User: The target is basic blue protein, a small copper protein of flowering plants, and the binder is a 91-residue minibinder.

Target sequence: MARGRGSAMAVTMLLCMLLHSEMAHAATYTVGGAGGWTFNVSGWPKGKSFRAGDILVFNYSAAAHNVVAVNKVGYNACTAPRGSKVYQTGKDRIKLVKGQNFFICSFTGHCQSGMKIAVTAV

Starting binder sequence: MSKRLKKAYQELLQAISEDVEKGEIDRREVRRKYRRFVRYLRKNGASRRDIRKLRRYYRRYLRDIKAHRSFEEVIFNIYMKYKDKGGDDDE

A model of the two together, with the target as the first chain:
């Protein structure tokens, strides 16, 4: 009776903690940190652990840049295949999908100058 | 040599991007980066015709910040033409 009641309360508290922990697992990252989405940002993901559902925030002037979600071929070639999703709000919030996520700036010469990132989310 | 041209190219693009973000041209900073880019282009053999084209777009940008996209395109195209060349100053 007391043991069973204590176990039910412990299980309930554990479930509440697990629910709070799952809500706290979705993280928001500002790409490039304080410098934002800019040239030579390709190293920014190094040393970070990303999960599906995490949000990347791209801060930039929409007059100067954009954000294009591309596949691996587009990332390597700095090209945006036809139909690629283009963001240009200047403060884009993009949810990571499980697996590889690739983003470039498609303005001429910008991706080649390191305005590209590759992020793997588990 | 090629590394210095690449750096000069990237710094000029960054200066233009900063102007666009502010909404006004920092003429002193962009002139400094532009002149350095031209210097290394010449060291990499850029023709007089290509330098005159680049200068025309630079002057257009100084008159109207909204011309930054066309200036960036010319900068990129000329950089790509000369990034792997060197030592030819016969133009």
């Amino acid at each position: 009776m007391a043991r069973g009641r204590g176990s039910a309360m412990a299980v309930t508290m554990l479930l509440c903690m697990l629910l709070h922990s799952e809500m706290a697992h979705a993280a928001t990252y500002t790409v490039g940190g304080a410098g934002g989405w800019t040239f030579n940002v390709s190293g920014w993901p190094k040393g970070k652990s990303f999960r599906a559902g995490d949000i990347l925030v791209f801060n930039y002037s929409a007059a100067a840049h954009n954000v294009v979600a591309v596949n691996k071929v587009g990332y390597n070639a700095c090209t945006a295949p036809r139909g690629s999703k283009v963001y240009q709000t200047g403060k884009d919030r993009i949810k990571l999908v499980k697996g590889q996520n690739f983003f470039i700036c498609s303005f001429t010469g910008h991706c080649q100058s390191g305005m590209k990132i590759a992020v793997t989310a588990v | 040599m090629s590394k210095r041209l690449k750096k000069a190219y990237q710094e000029l693009l960054q200066a233009i991007s900063e102007d666009v973000e502010k909404g006004e041209i920092d003429r002193r900073e962009v002139r400094r980066k532009y002149r350095r880019f031209v210097r290394y282009l010449r060291k990499n053999g850029a023709s007089r015709r290509d330098i005159r084209k680049l200068r025309r777009y630079y002057r257009r940008y100084l008159r109207d910040i909204k011309a930054h996209r066309s200036f960036e395109e010319v900068i990129f195209n000329i950089y790509m033409k000369y990034k792997d060349k060197g030592g030819d100053d016969d133009e």

Where do they meet?

Expert: The site lies in the target's loops, around Phe39 and Asn40, Ser61 and Ala63 to His65, and Phe107 to His110 with Gln112 and Ser113. The binder faces it with helices 1 and 4. Every structure and every effect on binding here is a computational prediction, with nothing measured.

User: Each variant mutates the best binder so far, the baseline. What happens with glutamine 14 to tryptophan, serine 17 to phenylalanine and glutamate 21 to tyrosine?

Expert: The variant ranks far lower, and its placement on the target becomes uncertain. In the baseline's helix 1, Gln14 and Ser17 rest against target Phe39, Ser17 hydrogen-bonds to target His65, and Glu21 meets target Ser61. The aromatic replacements may crowd this face, and phenylalanine cannot make serine's bond.

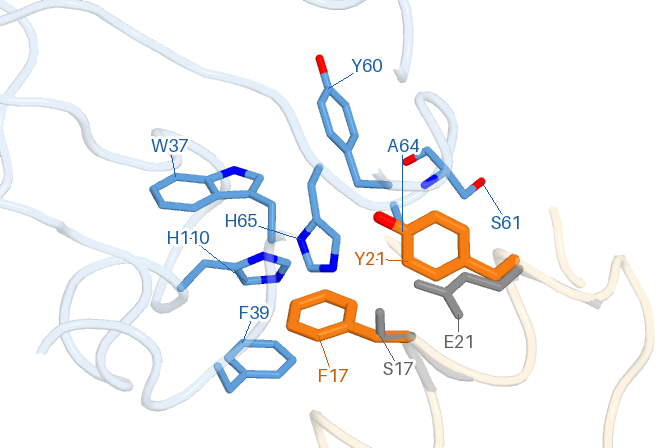
Serine 17 to phenylalanine and glutamate 21 to tyrosine, overlaid on the baseline pose near target Phe39, Ser61 and His65, with old side chains gray, new ones orange and target residues blue. Each close-up shows one of several predicted models, with close polar atoms joined by dashes; some don't hold up in repeat predictions, and the text doesn't count them.

User: What about leucine 13 to phenylalanine, glutamine 14 to glutamate and arginine 69 to lysine?

Expert: Predicted binding is greatly reduced. Leu13 and Gln14 normally lie against target Phe39, and Arg69 of helix 4 against target Phe107, but the variant has no reliable pose. Extra bulk or charge beside Phe39 could be responsible, as could losing arginine's flat guanidinium group.

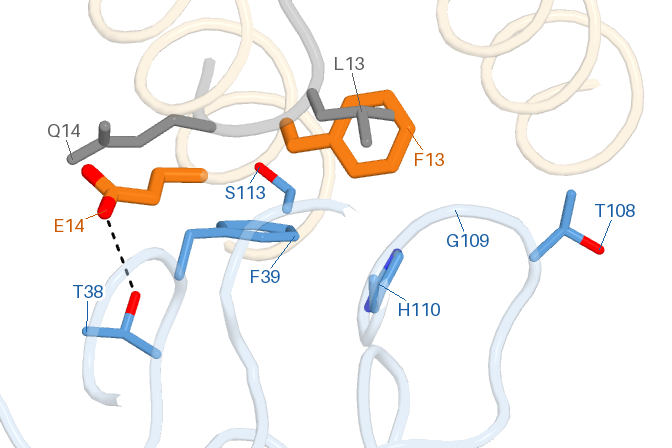
Leucine 13 to phenylalanine and glutamine 14 to glutamate, near target Phe39 and His110.

User: And glutamate 24 to lysine?

Expert: This is a better predicted binder, and it becomes the baseline. Position 24 sits in a binder loop, where neither side chain keeps steady contact with the target. Reversing the charge may act indirectly, but the contacts offer no explanation.

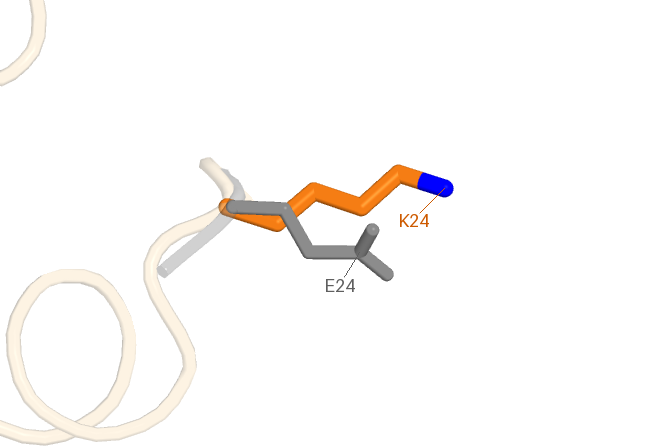
Glutamate 24 to lysine, with no target residue near enough to draw.

User: How does tyrosine 9 to phenylalanine fare?

Expert: It ranks lower. In helix 1, Tyr9 hydrogen-bonds to the backbone of target Gly109, whereas phenylalanine lacks the hydroxyl and only packs there. Binder Gln10 gains contact with target Ser113, and Leu13 with Gly109, but in this setting they apparently do not make up for the bond.

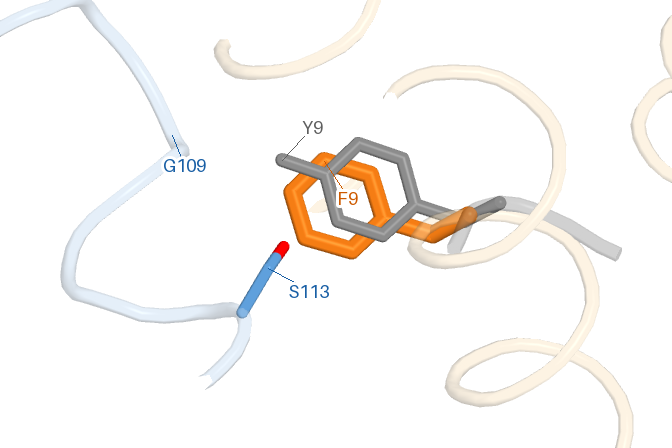
Tyrosine 9 to phenylalanine, beside target Gly109 and Ser113.

User: What of tyrosine 9 to valine, leucine 13 to methionine and glutamate 72 to aspartate?

Expert: The result is a much poorer predicted binder. Val9 loses steady contact with the target, and Met13 lies against target Gly109, giving up leucine's packing on Phe39 and His110. On helix 4, Asp72 keeps the hydrogen bond to target His110, and binder Ser17 picks up one to target His65. The contacts lost at 9 and 13 are therefore plausible causes.

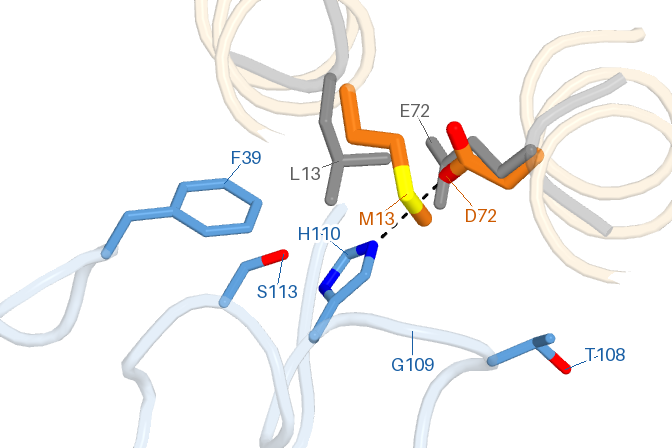
Leucine 13 to methionine and glutamate 72 to aspartate, near target Phe39, Gly109 and His110.

User: Suppose the mutations are glutamate 21 to arginine, glutamate 72 to asparagine and phenylalanine 76 to tryptophan.

Expert: The variant ranks far below the baseline and cannot be placed reliably. It reverses the charge beside target Ser61, shortens and neutralizes the partner of target His110, and enlarges the ring lying on target Thr108, Gly109 and Gln112. Any of these could upset the fit.

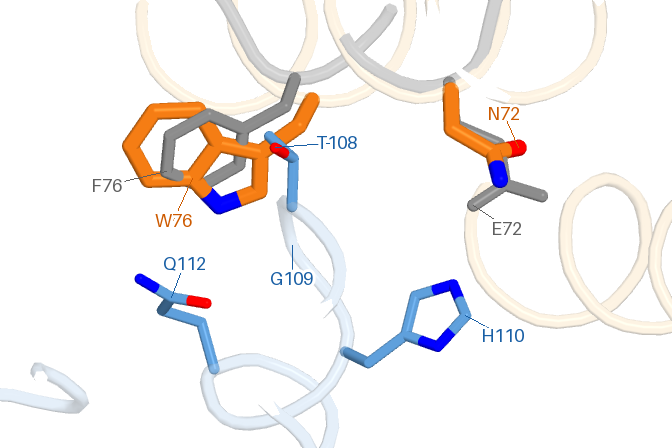
Phenylalanine 76 to tryptophan and glutamate 72 to asparagine, near target Thr108, Gly109, His110 and Gln112.

User: What do glutamate 21 to glutamine, arginine 69 to leucine and glutamate 73 to lysine do?

Expert: They sharply reduce predicted binding. The original residues touch target Ser61, Phe107 and Thr108, respectively, and the variant's pose is too uncertain to show what replaces those contacts. Every mutation alters a charge, and leucine also has less reach than arginine, so no single cause stands out.

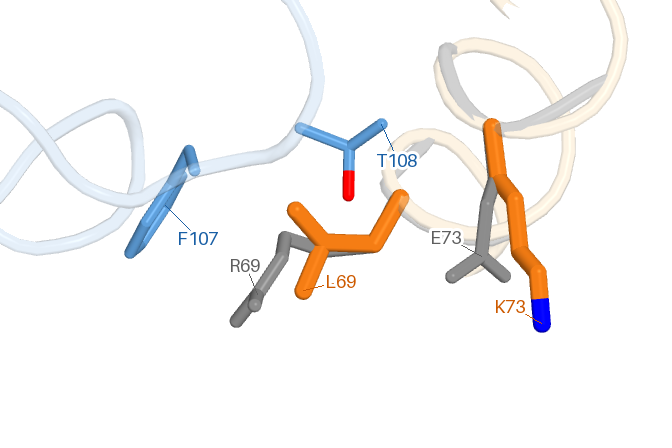
Arginine 69 to leucine and glutamate 73 to lysine, overlaid on the baseline pose by target Phe107 and Thr108.

User: How about glutamine 14 to methionine, histidine 68 to phenylalanine and asparagine 77 to aspartate?

Expert: Predicted binding is improved, and all three mutations join the baseline. Met14 keeps glutamine's contact with target Phe39 using a less polar side chain. On helix 4, His68 only grazes target Ala63, while Phe68 packs against target Phe107. Position 77 makes no steady contact either way. Binder Leu13 also gains packing with target Gly109, and Glu72 with target His110. Nonpolar cover for the target's phenylalanines is a plausible reason, though no mutation is tested alone.

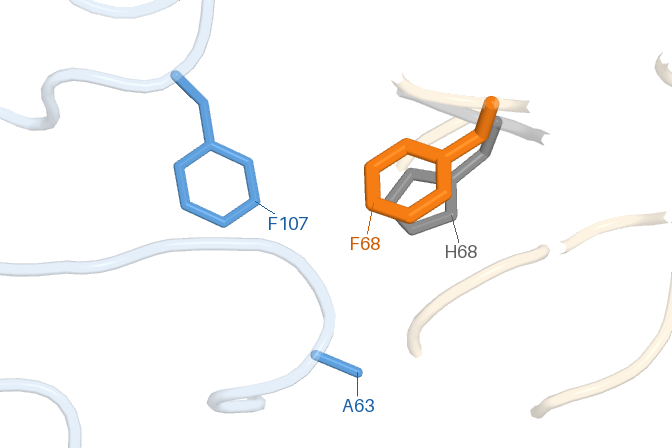
Histidine 68 to phenylalanine, near target Ala63 and Phe107.

User: What comes of aspartate 19 to serine, glutamate 73 to glutamine and methionine 80 to glutamine?

Expert: This variant ranks much lower. Gln73 keeps glutamate's packing on target Thr108 and adds a hydrogen bond to it. Position 19 in helix 1 and position 80 in helix 4 have no steady target contact before or after, so the contacts leave the drop unexplained.

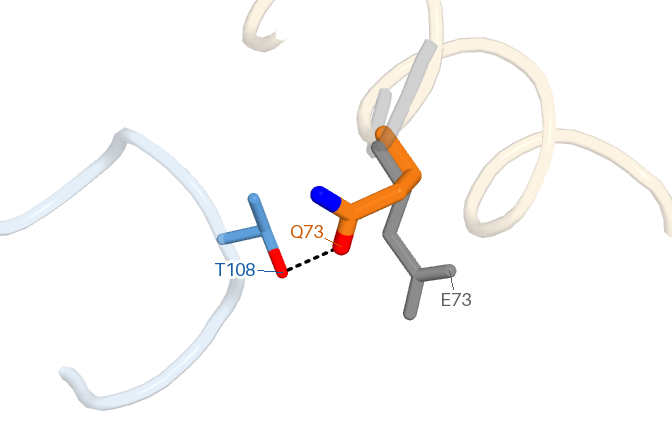
Glutamate 73 to glutamine, beside target Thr108.

User: And glutamate 73 to glutamine by itself?

Expert: Predicted binding is again greatly reduced. Glu73 rests on target Thr108, but with glutamine the binder has no dependable pose. Exchanging the carboxylate for a neutral amide is enough to harm this baseline, so the previous drop need not come from positions 19 and 80.

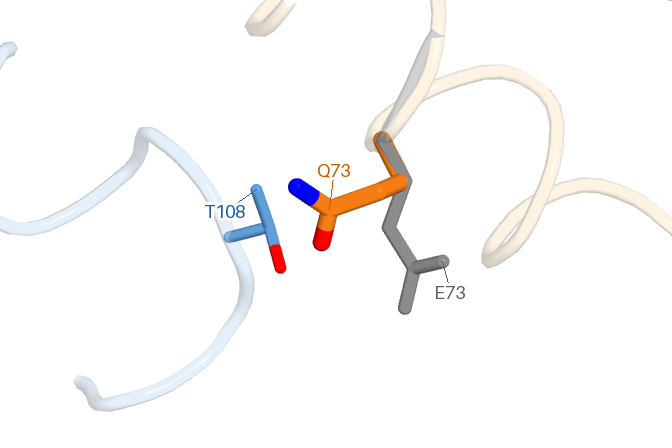
Glutamate 73 to glutamine, overlaid on the baseline pose at target Thr108.

User: What happens with tyrosine 9 to phenylalanine, glutamine 10 to leucine and methionine 14 to leucine?

Expert: It is a far poorer predicted binder. In this baseline Tyr9 only brushes target Gly109 and Ser113, and Phe9 does the same. Leu10 retains glutamine's contact with Ser113 and also reaches target Phe39, while Leu14 stays against Phe39. The contacts do not account for the loss, and more nonpolar contact is evidently no guarantee of improvement.

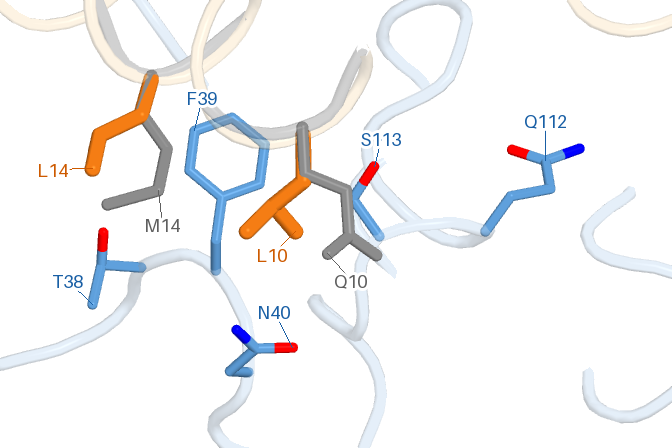
Glutamine 10 to leucine and methionine 14 to leucine, near target Phe39, Asn40 and Ser113.

User: What about tyrosine 9 to isoleucine, glutamine 10 to asparagine and arginine 69 to glutamate?

Expert: The ranking falls steeply, and no trustworthy pose emerges. Shorter side chains at 9 and 10 may fit less well around target Gly109 and Ser113. Glutamate also puts negative charge where arginine meets target Phe107, and an aromatic face generally prefers a cation.

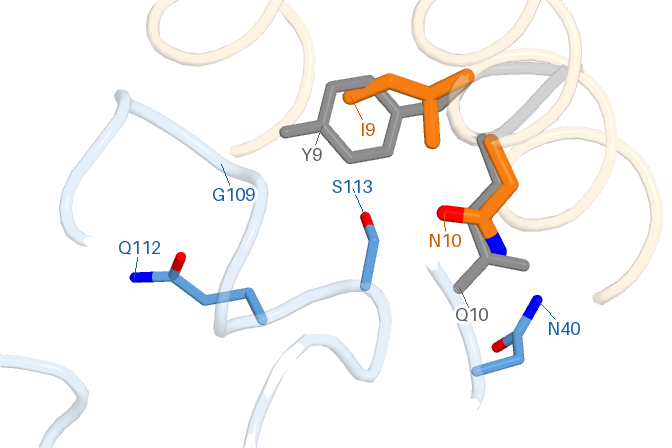
Glutamine 10 to asparagine and tyrosine 9 to isoleucine, overlaid on the baseline pose near target Gly109 and Ser113.

User: How do methionine 14 to glutamine, serine 17 to threonine and glutamate 21 to isoleucine compare?

Expert: They rank far lower. The partners stay the same, with Gln14 and Thr17 on target Phe39 and Ile21 on target Ser61, so the contacts reveal little. Glutamine is more polar than methionine, and the beta-branched threonine and isoleucine may sit less comfortably in this part of helix 1.

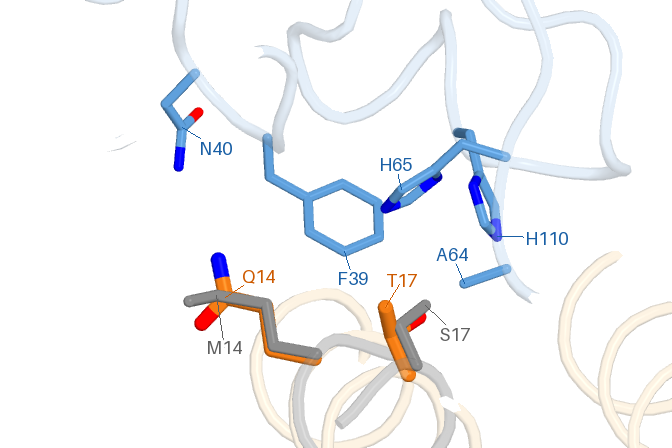
Serine 17 to threonine and methionine 14 to glutamine, near target Phe39 and His65.

User: And leucine 13 to aspartate?

Expert: Predicted binding is drastically reduced. Leu13 packs against target Phe39 and Gly109, and with aspartate the binder's position is unresolved. This single mutation suggests that the spot needs nonpolar packing and tolerates a short, charged side chain poorly.

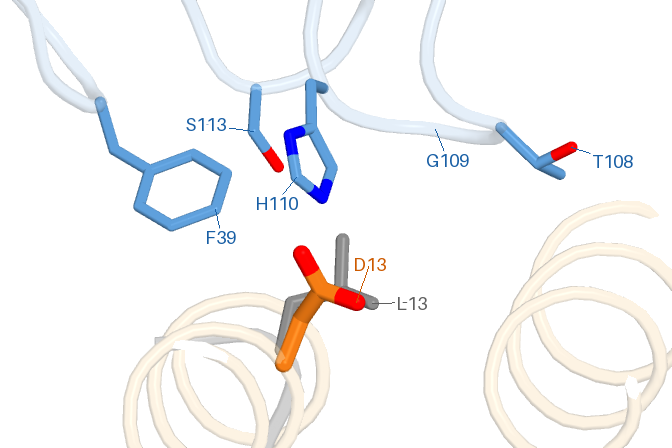
Leucine 13 to aspartate, near target Phe39, Gly109 and His110.

User: What results from tyrosine 9 to phenylalanine, glutamine 10 to threonine and glutamate 73 to glutamine?

Expert: The variant ranks far higher and becomes the baseline. Phe9 packs on target Gly109, which tyrosine only skims. Thr10 keeps the contact with target Ser113, adds a hydrogen bond to it and reaches target Phe39. Gln73 hydrogen-bonds to target Thr108, where glutamate simply packs.

Threonine's hydroxyl and methyl may suit a spot bordered by a serine and an aromatic ring, but Thr10 is never tested alone. Phe9 and Gln73 each rank lower as single mutations of earlier baselines, so their effects seem to depend on the surrounding residues.

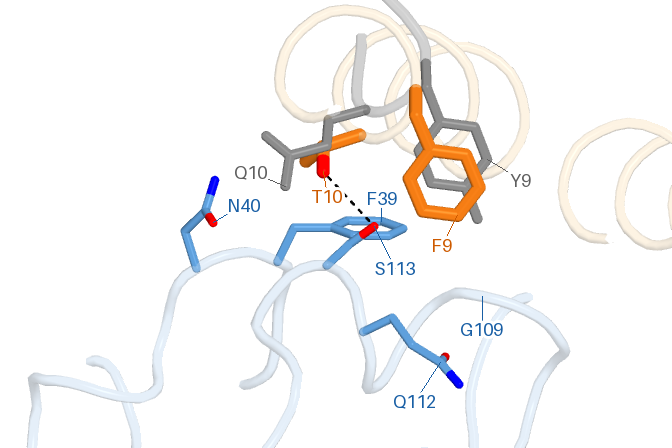
Glutamine 10 to threonine and tyrosine 9 to phenylalanine, near target Phe39, Gly109 and Ser113.

User: What does glutamate 72 to methionine do?

Expert: It makes a poorer predicted binder. Glu72 both packs against target His110 and hydrogen-bonds to it, while Met72 makes only glancing contact with target Phe107, Thr108 and His110. The histidine probably favors a polar partner.

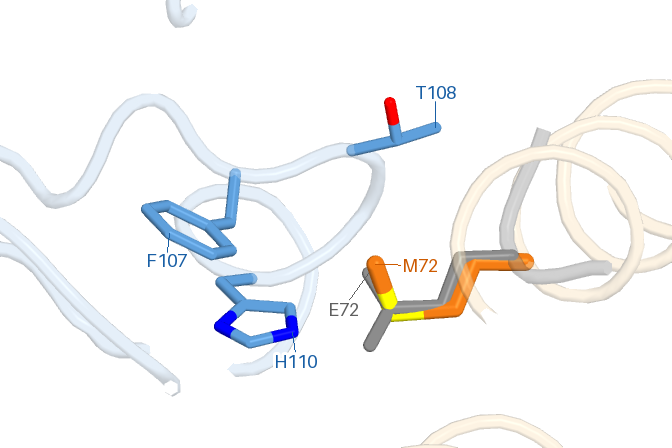
Glutamate 72 to methionine, near target Phe107, Thr108 and His110.

User: How about leucine 13 to valine, valine 20 to asparagine and arginine 69 to tryptophan?

Expert: Predicted binding drops heavily, leaving the pose in doubt. Valine may be too short to span target Phe39 and Gly109 as leucine does. Asparagine brings a polar amide where Val20 lies against target Ala63 and Ala64, and tryptophan adds bulk by target Phe107. These possible costs cannot be separated.

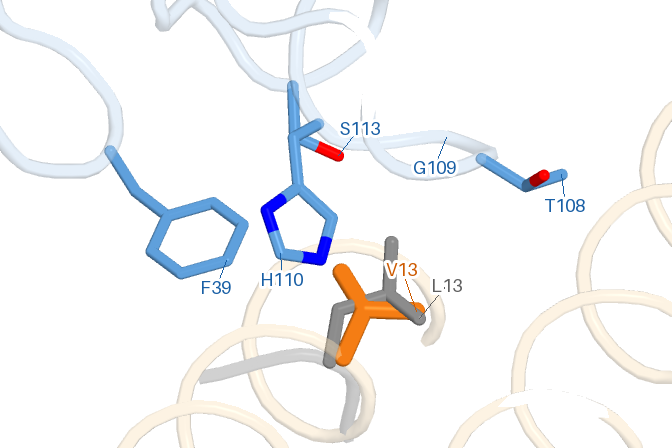
Leucine 13 to valine, overlaid on the baseline pose near target Phe39 and Gly109.

User: And valine 20 to phenylalanine, glutamate 21 to phenylalanine and glutamate 72 to leucine?

Expert: This one ranks far lower, without a convincing pose. Large rings may not fit where Val20 meets target Ala63 and Ala64 and Glu21 meets target Ser61. Leucine, like methionine, also cannot supply glutamate's hydrogen bond to target His110.

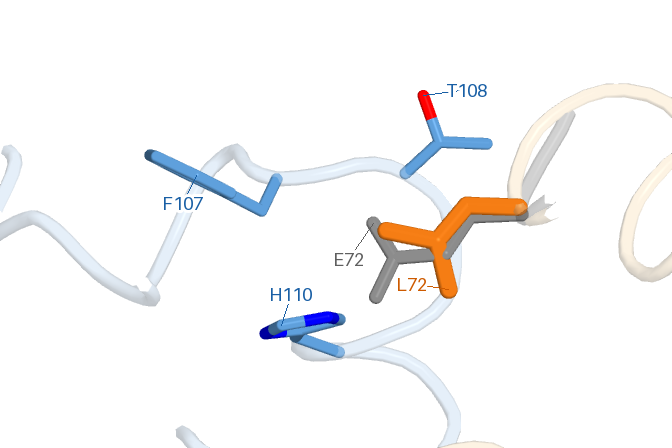
Glutamate 72 to leucine, overlaid on the baseline pose near target Phe107, Thr108 and His110.

User: What about phenylalanine 9 to isoleucine, threonine 10 to aspartate and phenylalanine 68 to histidine?

Expert: The variant is a much poorer predicted binder, with no clear placement. It removes the ring resting on target Gly109, puts a charge where Thr10 meets target Phe39 and Ser113, and makes the ring against target Phe107 more polar. Each could plausibly contribute.

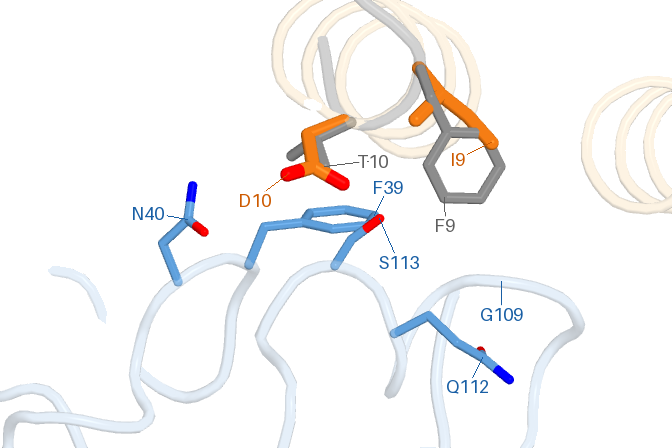
Threonine 10 to aspartate and phenylalanine 9 to isoleucine, overlaid on the baseline pose near target Phe39, Gly109 and Ser113.

User: Which design is best overall?

Expert: It is the baseline carrying Phe9, Thr10, Met14, Lys24, Phe68, Gln73 and Asp77. It ranks far higher than the starting binder, and its interface is predicted with confidence.

Final binder sequence: MSKRLKKAFTELLMAISEDVEKGKIDRREVRRKYRRFVRYLRKNGASRRDIRKLRRYYRRYLRDIKAFRSFEQVIFDIYMKYKDKGGDDDE

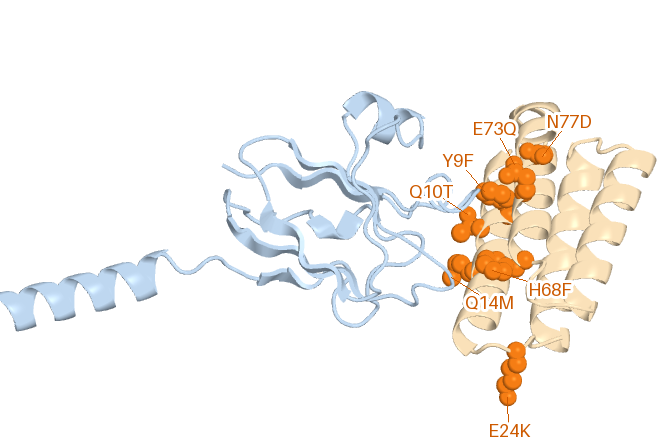
The final complex, with the target pale blue, the binder pale orange and side chains that differ from the start as orange spheres.

User: What does this target want from a binder?

Expert: The predictions favor nonpolar cover for the target's phenylalanines, with well-placed polar partners nearby. On binder helix 1, Leu13, Met14 and the small Ser17 gather around target Phe39. An aromatic ring at 9 lies by target Gly109, Thr10 hydrogen-bonds to target Ser113, the compact Val20 meets target Ala63 and Ala64, and Glu21 meets target Ser61.

On helix 4, Phe68 and Arg69 cover target Phe107, and Phe76 lies over target Thr108, Gly109 and Gln112. Position 72 favors a hydrogen-bonding partner for target His110, such as glutamate. Gln73 bonds to target Thr108, but is favored only in the company of Phe9 and Thr10. Lysine at 24 also helps, despite having no steady contact.

Single mutations argue against aspartate at 13 and methionine at 72. Combined mutations suggest, less firmly, avoiding large rings at 17, 20 and 21, smaller aliphatic residues at 9, and replacements for Arg69. The predictions favor judging mutations in combination, since an added contact or hydrogen bond does not always bring a higher rank.